# Editing a nanobody against ribosome-binding factor A

The target was ribosome-binding factor A from Candidatus Moranbacteria.

Target sequence: MTYSRIDRINELIKETLAEIIQEEAEISPGVFLTVVKVDTSRDLRYARVFVSVFPERKFQKTIDLLRKKIYSIQGTLNKKLHMKPLPRIEFVADKTEVEADKIEKLLKEIK

Starting nanobody (both chains numbered sequentially): EVQLVESGGGLVQTGDSLRLSCAASGSSSIFNVMAWFRQAPGKQRELVARVTRRGKAYYADFAKVRFTISRDTAKQTVYLQMSSLRPEDTAVYYCAVASSRGAYWGQGTQVTVSS

Modelled complex:
């Protein structure tokens, strides 16, 4: 129904990144990746990206790969979205942090 | 709720072809990626192929020559055409799909290739 500008930006980045990551195709052939959440700062400068990786044991290697390609991924995102300001993305590297953030997000929605 | 219905599995002989299908229902969103995985007895589940919304396909090395993945976005269906089947292709084949809303897995369909 009604949601904030940040929520709209988060969803747009999430959908666009999901496609970009699949097309950039340097992820291991044995890995199935989904973009779970995008959390953009209120000043629109930064966006944290949380992913789910199957199999889970490949999580850290996959994050390392995405981080090595971060400038290419960011560049493609910038070209596709044509928005200003466009947040600088970062991939969350800690699987425990990914799970904790899901819980924290749910609690904030109650407020 | 997204539901995945896999079909096309069965018992075949070495050299035969099979076409697997997986139809997704319960989602109004187009999936960013649709994929096939397989799991042979005693082995880890492995990607066979995946295909993006725009139709770009990626294959495991063993599948690159003999298998073709495709999708029909209007029907929300993904296919795996398997040719020149070998006994080592015997496995449960799983459909997987993903969107910004989440990832979903099918229950699997058995493919058995006899010599």
């Amino acid at each position: 129904m009604t949601y904030s500008r940040i929520d709209r930006i988060n969803e747009l980045i999430k959908e666009t990144l999901a496609e970009i990551i699949q097309e950039e195709a340097e992820i291991s052939p044995g890995v199935f990746l989904t973009v779970v959440k995008v959390d953009t700062s209120r000043d629109l400068r930064y966006a944290r990206v949380f992913v789910s990786v199957f199999p889970e044991r490949k999580f850290q290697k996959t994050i390392d790969l995405l981080r090595k390609k971060i400038y290419s991924i960011q560049g493609t995102l910038n070209k596709k979205l044509h928005m200003k300001p466009l947040p600088r993305i970062e991939f969350v590297a800690d699987k425990t942090e990914v799970e904790a953030d899901k819980i924290e997000k749910l609690l904030k929605e109650i407020k | 709720e997204v539901q995945l219905v896999e079909s096309g599995g069965g018992l075949v002989q070495t050299g035969d072809s099979l076409r697997l299908s997986c139809a997704a229902s319960g989602s109004s969103s187009i999936f960013n990626v649709m994929a096939w995985f397989r799991q042979a007895p005693g082995k880890q589940r492995e990607l066979v192929a995946r295909v993006t919304r725009r139709g770009k396909a990626y294959y495991a090395d063993f599948a690159k020559v003999r298998f073709t993945i495709s999708r029909d976005t209007a029907k929300q269906t993904v296919y795996l055409q398997m040719s020149s089947l070998r006994p080592e292709d015997t496995a449960v084949y799983y459909c997987a799909v993903a969107s910004s809303r989440g990832a979903y897995w099918g229950q699997g369909t058995q493919v058995t290739v006899s010599s």

Every structure and outcome here was computed, and nothing was measured in a lab.

## Round 1: p.Ala103Val

The binder's Ala103, in CDR3, only grazed the target's Phe32 and Thr34. The p.Ala103Val form was predicted to grip the target less tightly than the incumbent, the best design so far. It had no reliable pose to inspect, but valine's branched side chain may have crowded the edge of the interface.

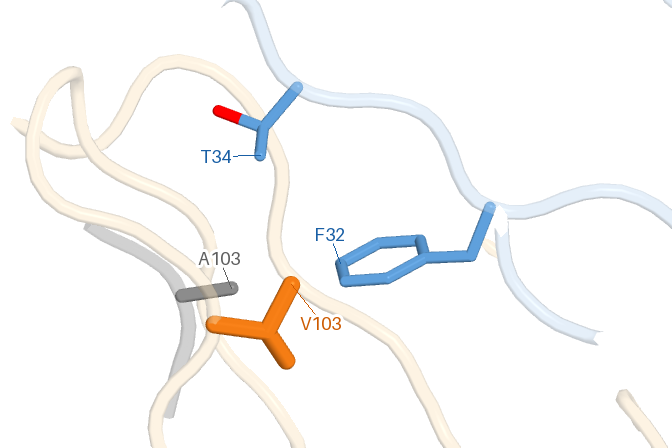
The p.Ala103Val edit beside the target's Phe32 and Thr34, with the old side chain gray, the new one orange and target residues blue. Throughout, dashed lines are the polar contacts of just the one model drawn; a bond that most other predictions lack is treated as absent in the text.

## Round 2: p.Arg50Tyr

Arg50, in the binder's CDR2, lay lightly against the target's Gln22 and loop residues Ile27, Ser28, Pro29 and Val31. Editing it to tyrosine was expected to make binding far weaker. No convincing complex emerged. A rigid ring probably could not follow this loop as a flexible arginine could.

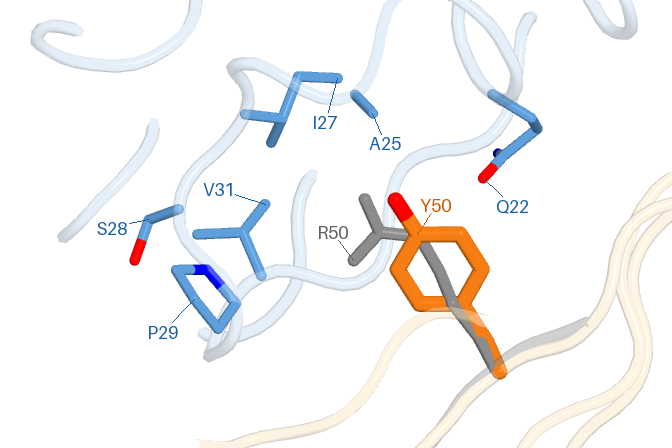
The p.Arg50Tyr variant, overlaid on the earlier pose, near the target's Gln22, Ile27, Ser28, Pro29 and Val31.

## Round 3: p.Thr52Asn

The binder's Thr52, also in CDR2, rested against Gln22 on a target helix. Predicted binding strength for p.Thr52Asn was lower than for the incumbent. The variant's placement was uncertain, though asparagine lacks threonine's methyl group and may have fitted the helix less neatly.

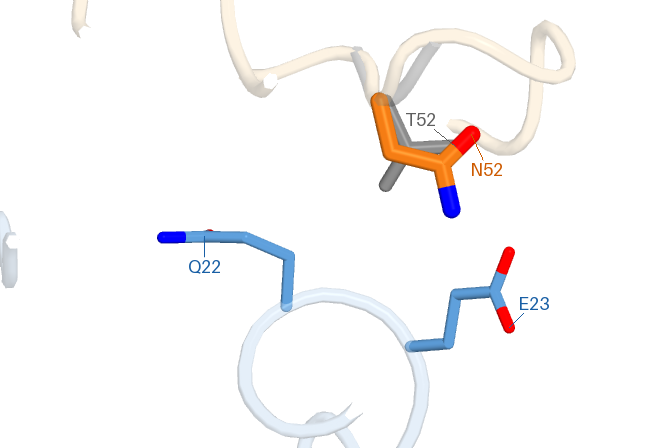
The p.Thr52Asn variant, superimposed on the earlier pose, with the target's Gln22 and Glu23.

## Round 4: p.Ala96Ser

Ala96, at the base of the binder's CDR3, sat against the target's Phe32, an aromatic residue on a strand. The p.Ala96Ser form had a much looser predicted grip and no dependable pose. Serine is barely larger than alanine, so the likelier problem was polarity: burying a hydroxyl without a hydrogen-bond partner is costly.

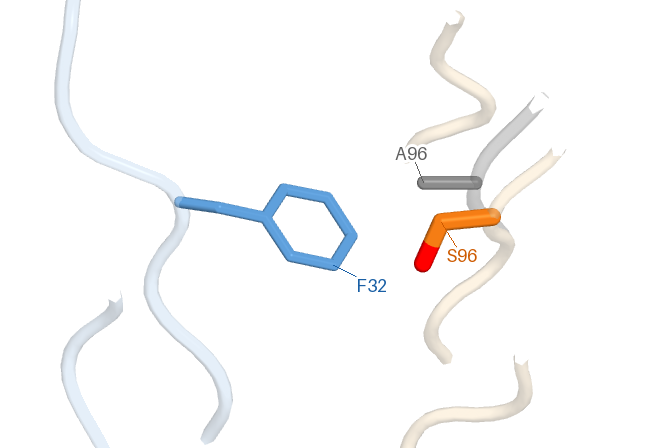
The p.Ala96Ser edit next to the target's Phe32.

## Round 5: p.Val33Pro

Val33, in the binder's CDR1, touched both Gln22 and Phe32 of the target. With proline there, the binder was expected to bind far less strongly. Its position on the target was unresolved. Proline restricts the backbone and removes an amide hydrogen, which may have disturbed a closely fitted spot.

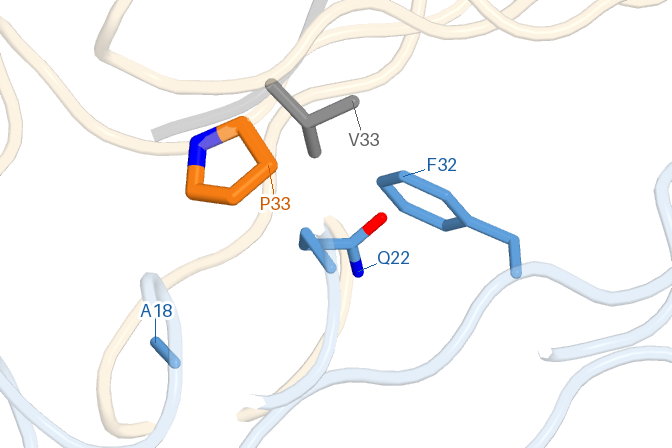
The p.Val33Pro edit with the target's Ala18, Gln22 and Phe32.

## Round 6: p.Ala98Leu

The binder's Ala98, in CDR3, also leaned on the target's Phe32. Computed binding strength for p.Ala98Leu fell far below the incumbent's, and no trustworthy arrangement was found. Leucine normally suits an aromatic neighbour, so a shortage of space was a plausible cause.

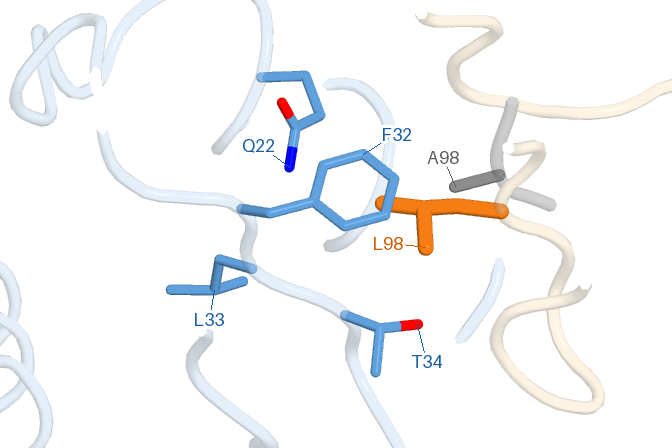
The p.Ala98Leu edit among the target's Gln22, Phe32, Leu33 and Thr34.

## Round 7: p.Arg53Asn

Arg53, in the binder's CDR2, formed a salt bridge with Glu19 on the target helix. The p.Arg53Asn form was modelled as holding the target less tightly. Its contacts could not be read reliably, but a short, neutral asparagine cannot make a salt bridge, and that loss probably mattered.

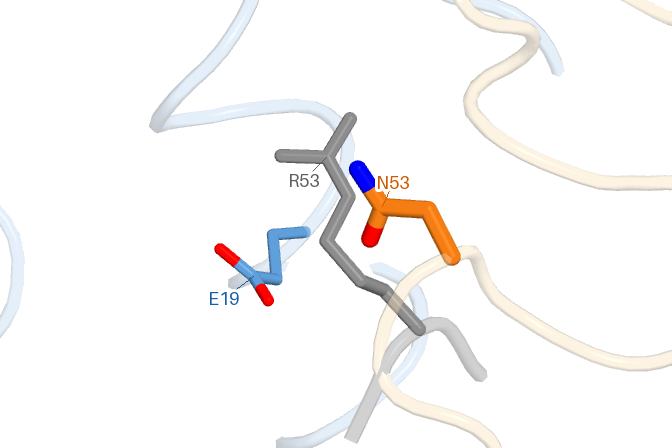
The p.Arg53Asn edit near the target's Glu19.

## Round 8: p.Arg50Trp

This edit put tryptophan in place of the binder's Arg50, which skirted the target's Gln22 and the loop from Ile27 to Val31. The edited binder was predicted to bind much less strongly, with no settled pose. Together with tyrosine, this suggested that arginine's slender shape or polar tip mattered more than its light contacts implied.

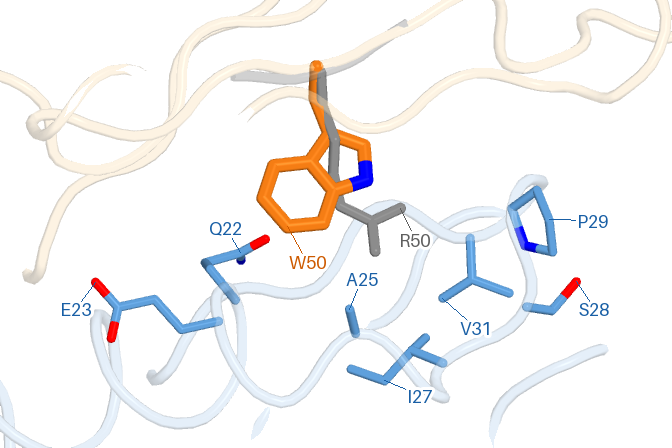
The p.Arg50Trp variant, placed on the earlier pose, near the target's Gln22, Glu23, Ile27, Ser28, Pro29 and Val31.

## Round 9: p.Ala98Val

Valine replaced the binder's Ala98, whose methyl group met the target's Phe32. Predicted binding strength was far lower than the incumbent's, and the complex was poorly defined. Valine is smaller than leucine but branches right beside the backbone, and even that seemed too bulky.

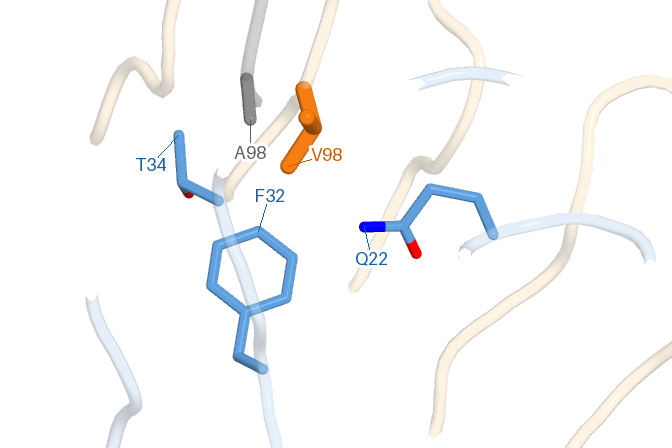
The p.Ala98Val edit with the target's Gln22, Phe32 and Thr34.

## Round 10: p.Arg53Trp

The binder's Arg53, the charged partner of the target's Glu19, became tryptophan. This form gripped less tightly in the prediction and could not be placed with confidence. Neither a small polar residue nor a large aromatic one had matched arginine, which pointed to positive charge as the useful feature.

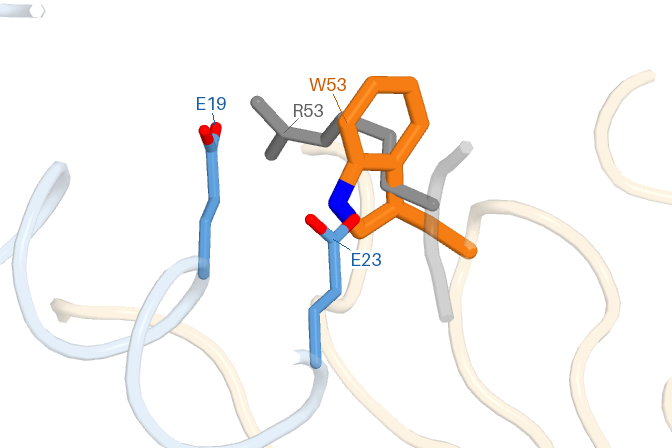
The p.Arg53Trp edit beside the target's Glu19 and Glu23.

## Round 11: p.Ser100Arg

Ser100, in the binder's CDR3, lay against the target's Lys14 and Glu15 and hydrogen-bonded to Lys14 through its own backbone. Changing it to arginine was expected to weaken binding. No clear pose resulted. Arginine could in principle pair with Glu15, but its bulk, or repulsion from Lys14, may have outweighed that.

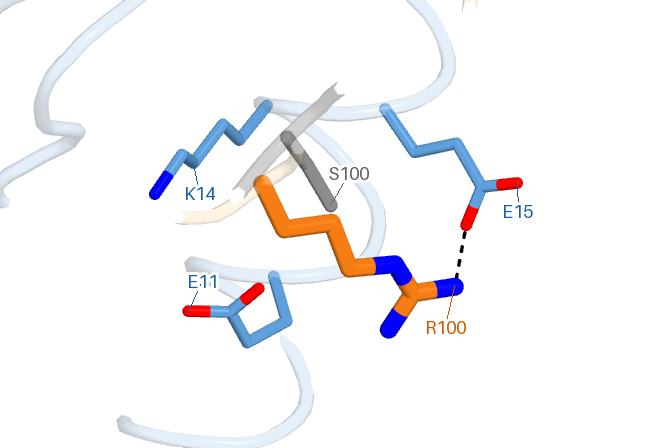
The p.Ser100Arg edit near the target's Glu11, Lys14 and Glu15.

## Round 12: p.Ala98Tyr

Tyrosine took the place of the binder's Ala98, next to the target's Phe32. Modelled binding strength was far below the incumbent's, again without a credible complex. Aromatic rings can stack, but as with leucine and valine, there was apparently too little room.

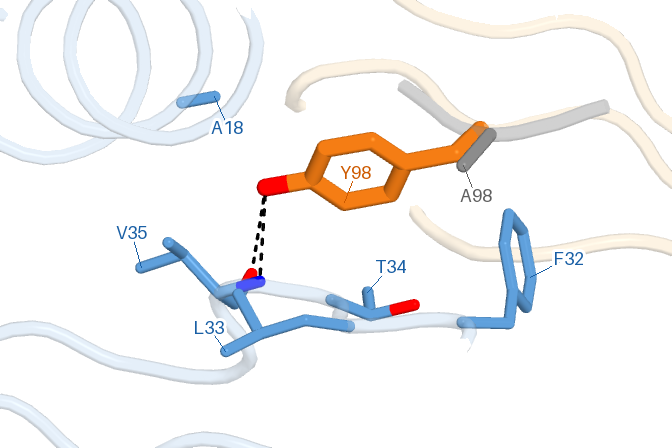
The p.Ala98Tyr edit among the target's Ala18, Phe32, Leu33, Thr34 and Val35.

## Round 13: p.Asn32His

The binder's Asn32, in CDR1, rested on Ala18 of the target helix. The p.Asn32His form was predicted to grip more tightly and became the incumbent. Histidine kept the Ala18 contact, lay against the target's Glu19 and hydrogen-bonded to Glu15. Its ring probably suited this acidic stretch by offering both a flat packing surface and a hydrogen-bond donor.

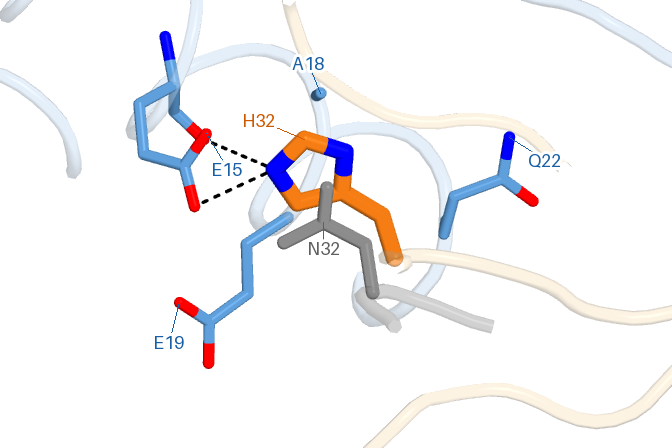
The p.Asn32His edit with the target's Glu15, Ala18, Glu19 and Gln22.

## Round 14: p.Val33Ile

On the new incumbent, isoleucine replaced the binder's Val33, which contacted the target's Gln22 and Phe32. The edited binder was expected to bind less strongly, so valine stayed. Isoleucine touched the same residues, leaving the drop unexplained by contacts alone. Its extra carbon may have strained an already snug fit.

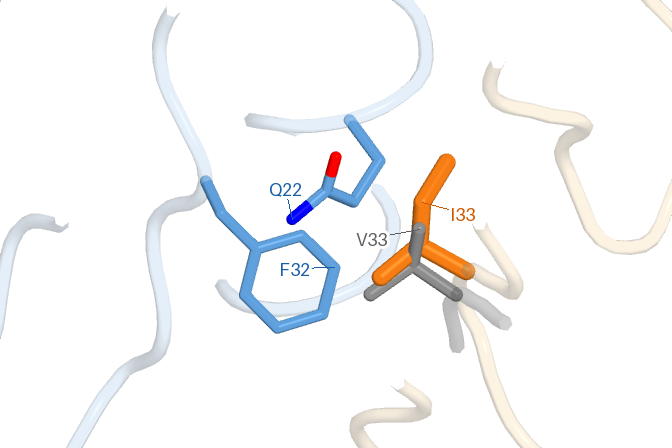
The p.Val33Ile edit beside the target's Gln22 and Phe32.

## Round 15: p.Ser99Gly

The binder's Ser99, in CDR3, had no consistent contact with the target. Computed binding strength for p.Ser99Gly was about level with the incumbent's, and the edit was not kept. Glycine made no steady contact either. Elsewhere, the binder's His32, Arg50 and Ser100 lost packing against the target's Glu19, Pro29 and Lys14, respectively, apparently at little cost.

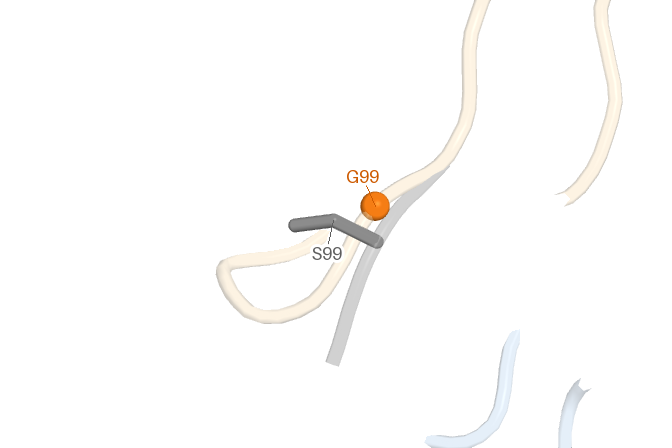
The p.Ser99Gly edit, with no target residue close enough to draw.

## Round 16: p.Ser29Val

Ser29, in the binder's CDR1, likewise made no lasting contact with the target. The p.Ser29Val form had a tighter predicted grip and was carried forward alongside His32. Valine also stayed clear of the target, but the backbone of the binder's Arg53 gained a hydrogen bond to the target's Glu23. The benefit was presumably indirect, perhaps a shift in how the binding loops sat.

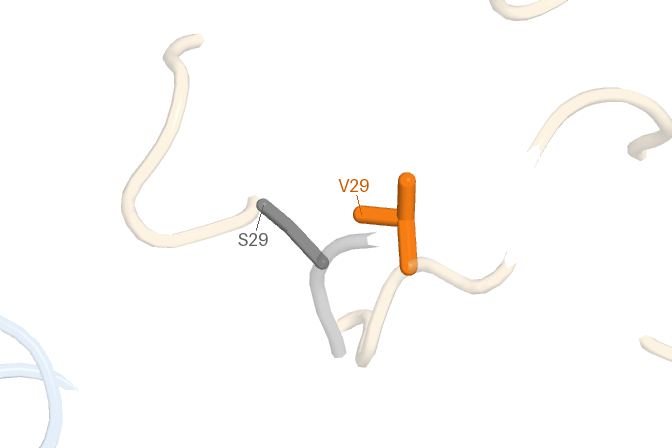
The p.Ser29Val edit, with no target residue within drawing range.

## Round 17: p.His32Asn

In the incumbent, the binder's His32 packed against the target's Ala18 and Glu19 and hydrogen-bonded to Glu15 and Glu19. Returning it to asparagine was predicted to weaken binding, so histidine stayed. Asparagine retained only the Ala18 contact, and the binder's Ser100 also lost a hydrogen bond to Glu15. This supported the idea that histidine helped by reaching the glutamates.

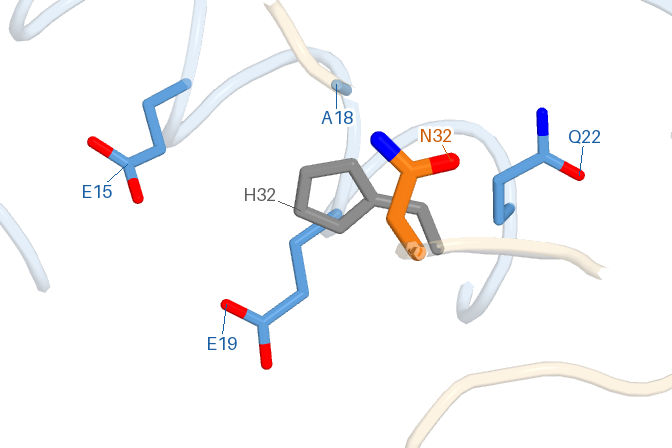
The p.His32Asn edit with the target's Glu15, Ala18, Glu19 and Gln22.

## Round 18: p.Ala98Ser

The binder's Ala98, still against the target's Phe32, became serine. Predicted binding strength was higher than the incumbent's, and the edit was kept. Serine preserved the Phe32 contact and added hydrogen bonds to the target's Thr34 and the backbone of Leu33. The binder's His32 and Ser100 lost their hydrogen bonds to Glu15, and His32 stopped packing against Glu19. Serine was probably small enough to fit where larger residues had not, with partners in reach for its hydroxyl.

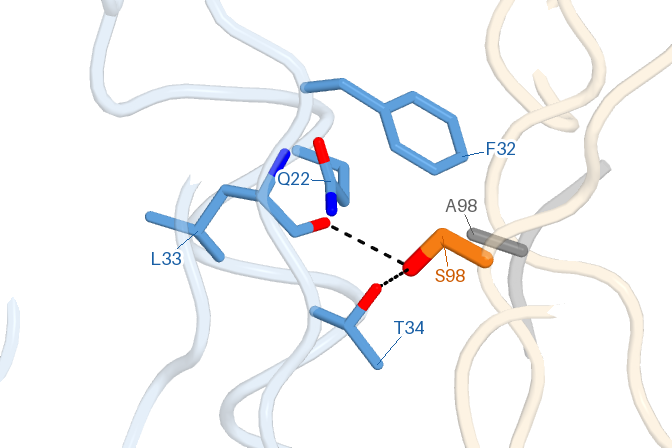
The p.Ala98Ser edit among the target's Gln22, Phe32, Leu33 and Thr34.

## What this target wants

The best design combined p.Ser29Val, p.Asn32His and p.Ala98Ser. It was predicted to bind far better than the starting nanobody, with a confidently modelled interface.

Final sequence: EVQLVESGGGLVQTGDSLRLSCAASGSSVIFHVMAWFRQAPGKQRELVARVTRRGKAYYADFAKVRFTISRDTAKQTVYLQMSSLRPEDTAVYYCAVSSSRGAYWGQGTQVTVSS

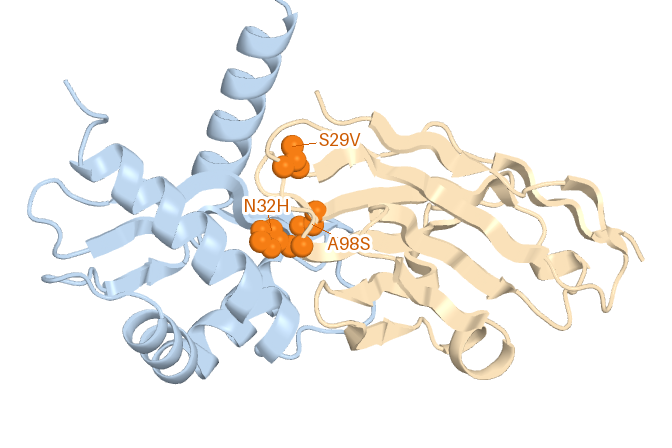
The final complex, with the target pale blue, the binder pale orange and side chains that differ from the start as orange spheres.

The predictions favored a close fit around the target's Phe32, which met the binder's Val33, Ala35, Phe37, Ala96 and Ser98. They preferred valine at binder position 33, nonpolar alanine at 96 and a small hydrogen-bonding serine at 98. The binder's framework residues Phe37, Arg45 and Trp105 covered the target's Phe54, though none was edited.

Along the acidic target helix, the models favored hydrogen-bond donors and positive charge: the binder's His32 and Arg53 at Glu19, and its Thr52 at Gln22 and Glu23. The binder's Arg50 ended up hydrogen-bonded to the target backbone at Ile27, Ser28 and Val31, a job suited to a long, flexible donor. The unedited Lys56 and Tyr58 of the binder engaged the target's Glu26. Away from the contact surface, valine was preferred to serine at binder position 29.

The predictions argued most strongly against bulk at binder position 98, aromatic rings at 50, a hydroxyl at 96 and proline at 33. They also disfavored removing the charge at 53, asparagine at 32 or 52, and the larger side chains tried at 33, 100 and 103.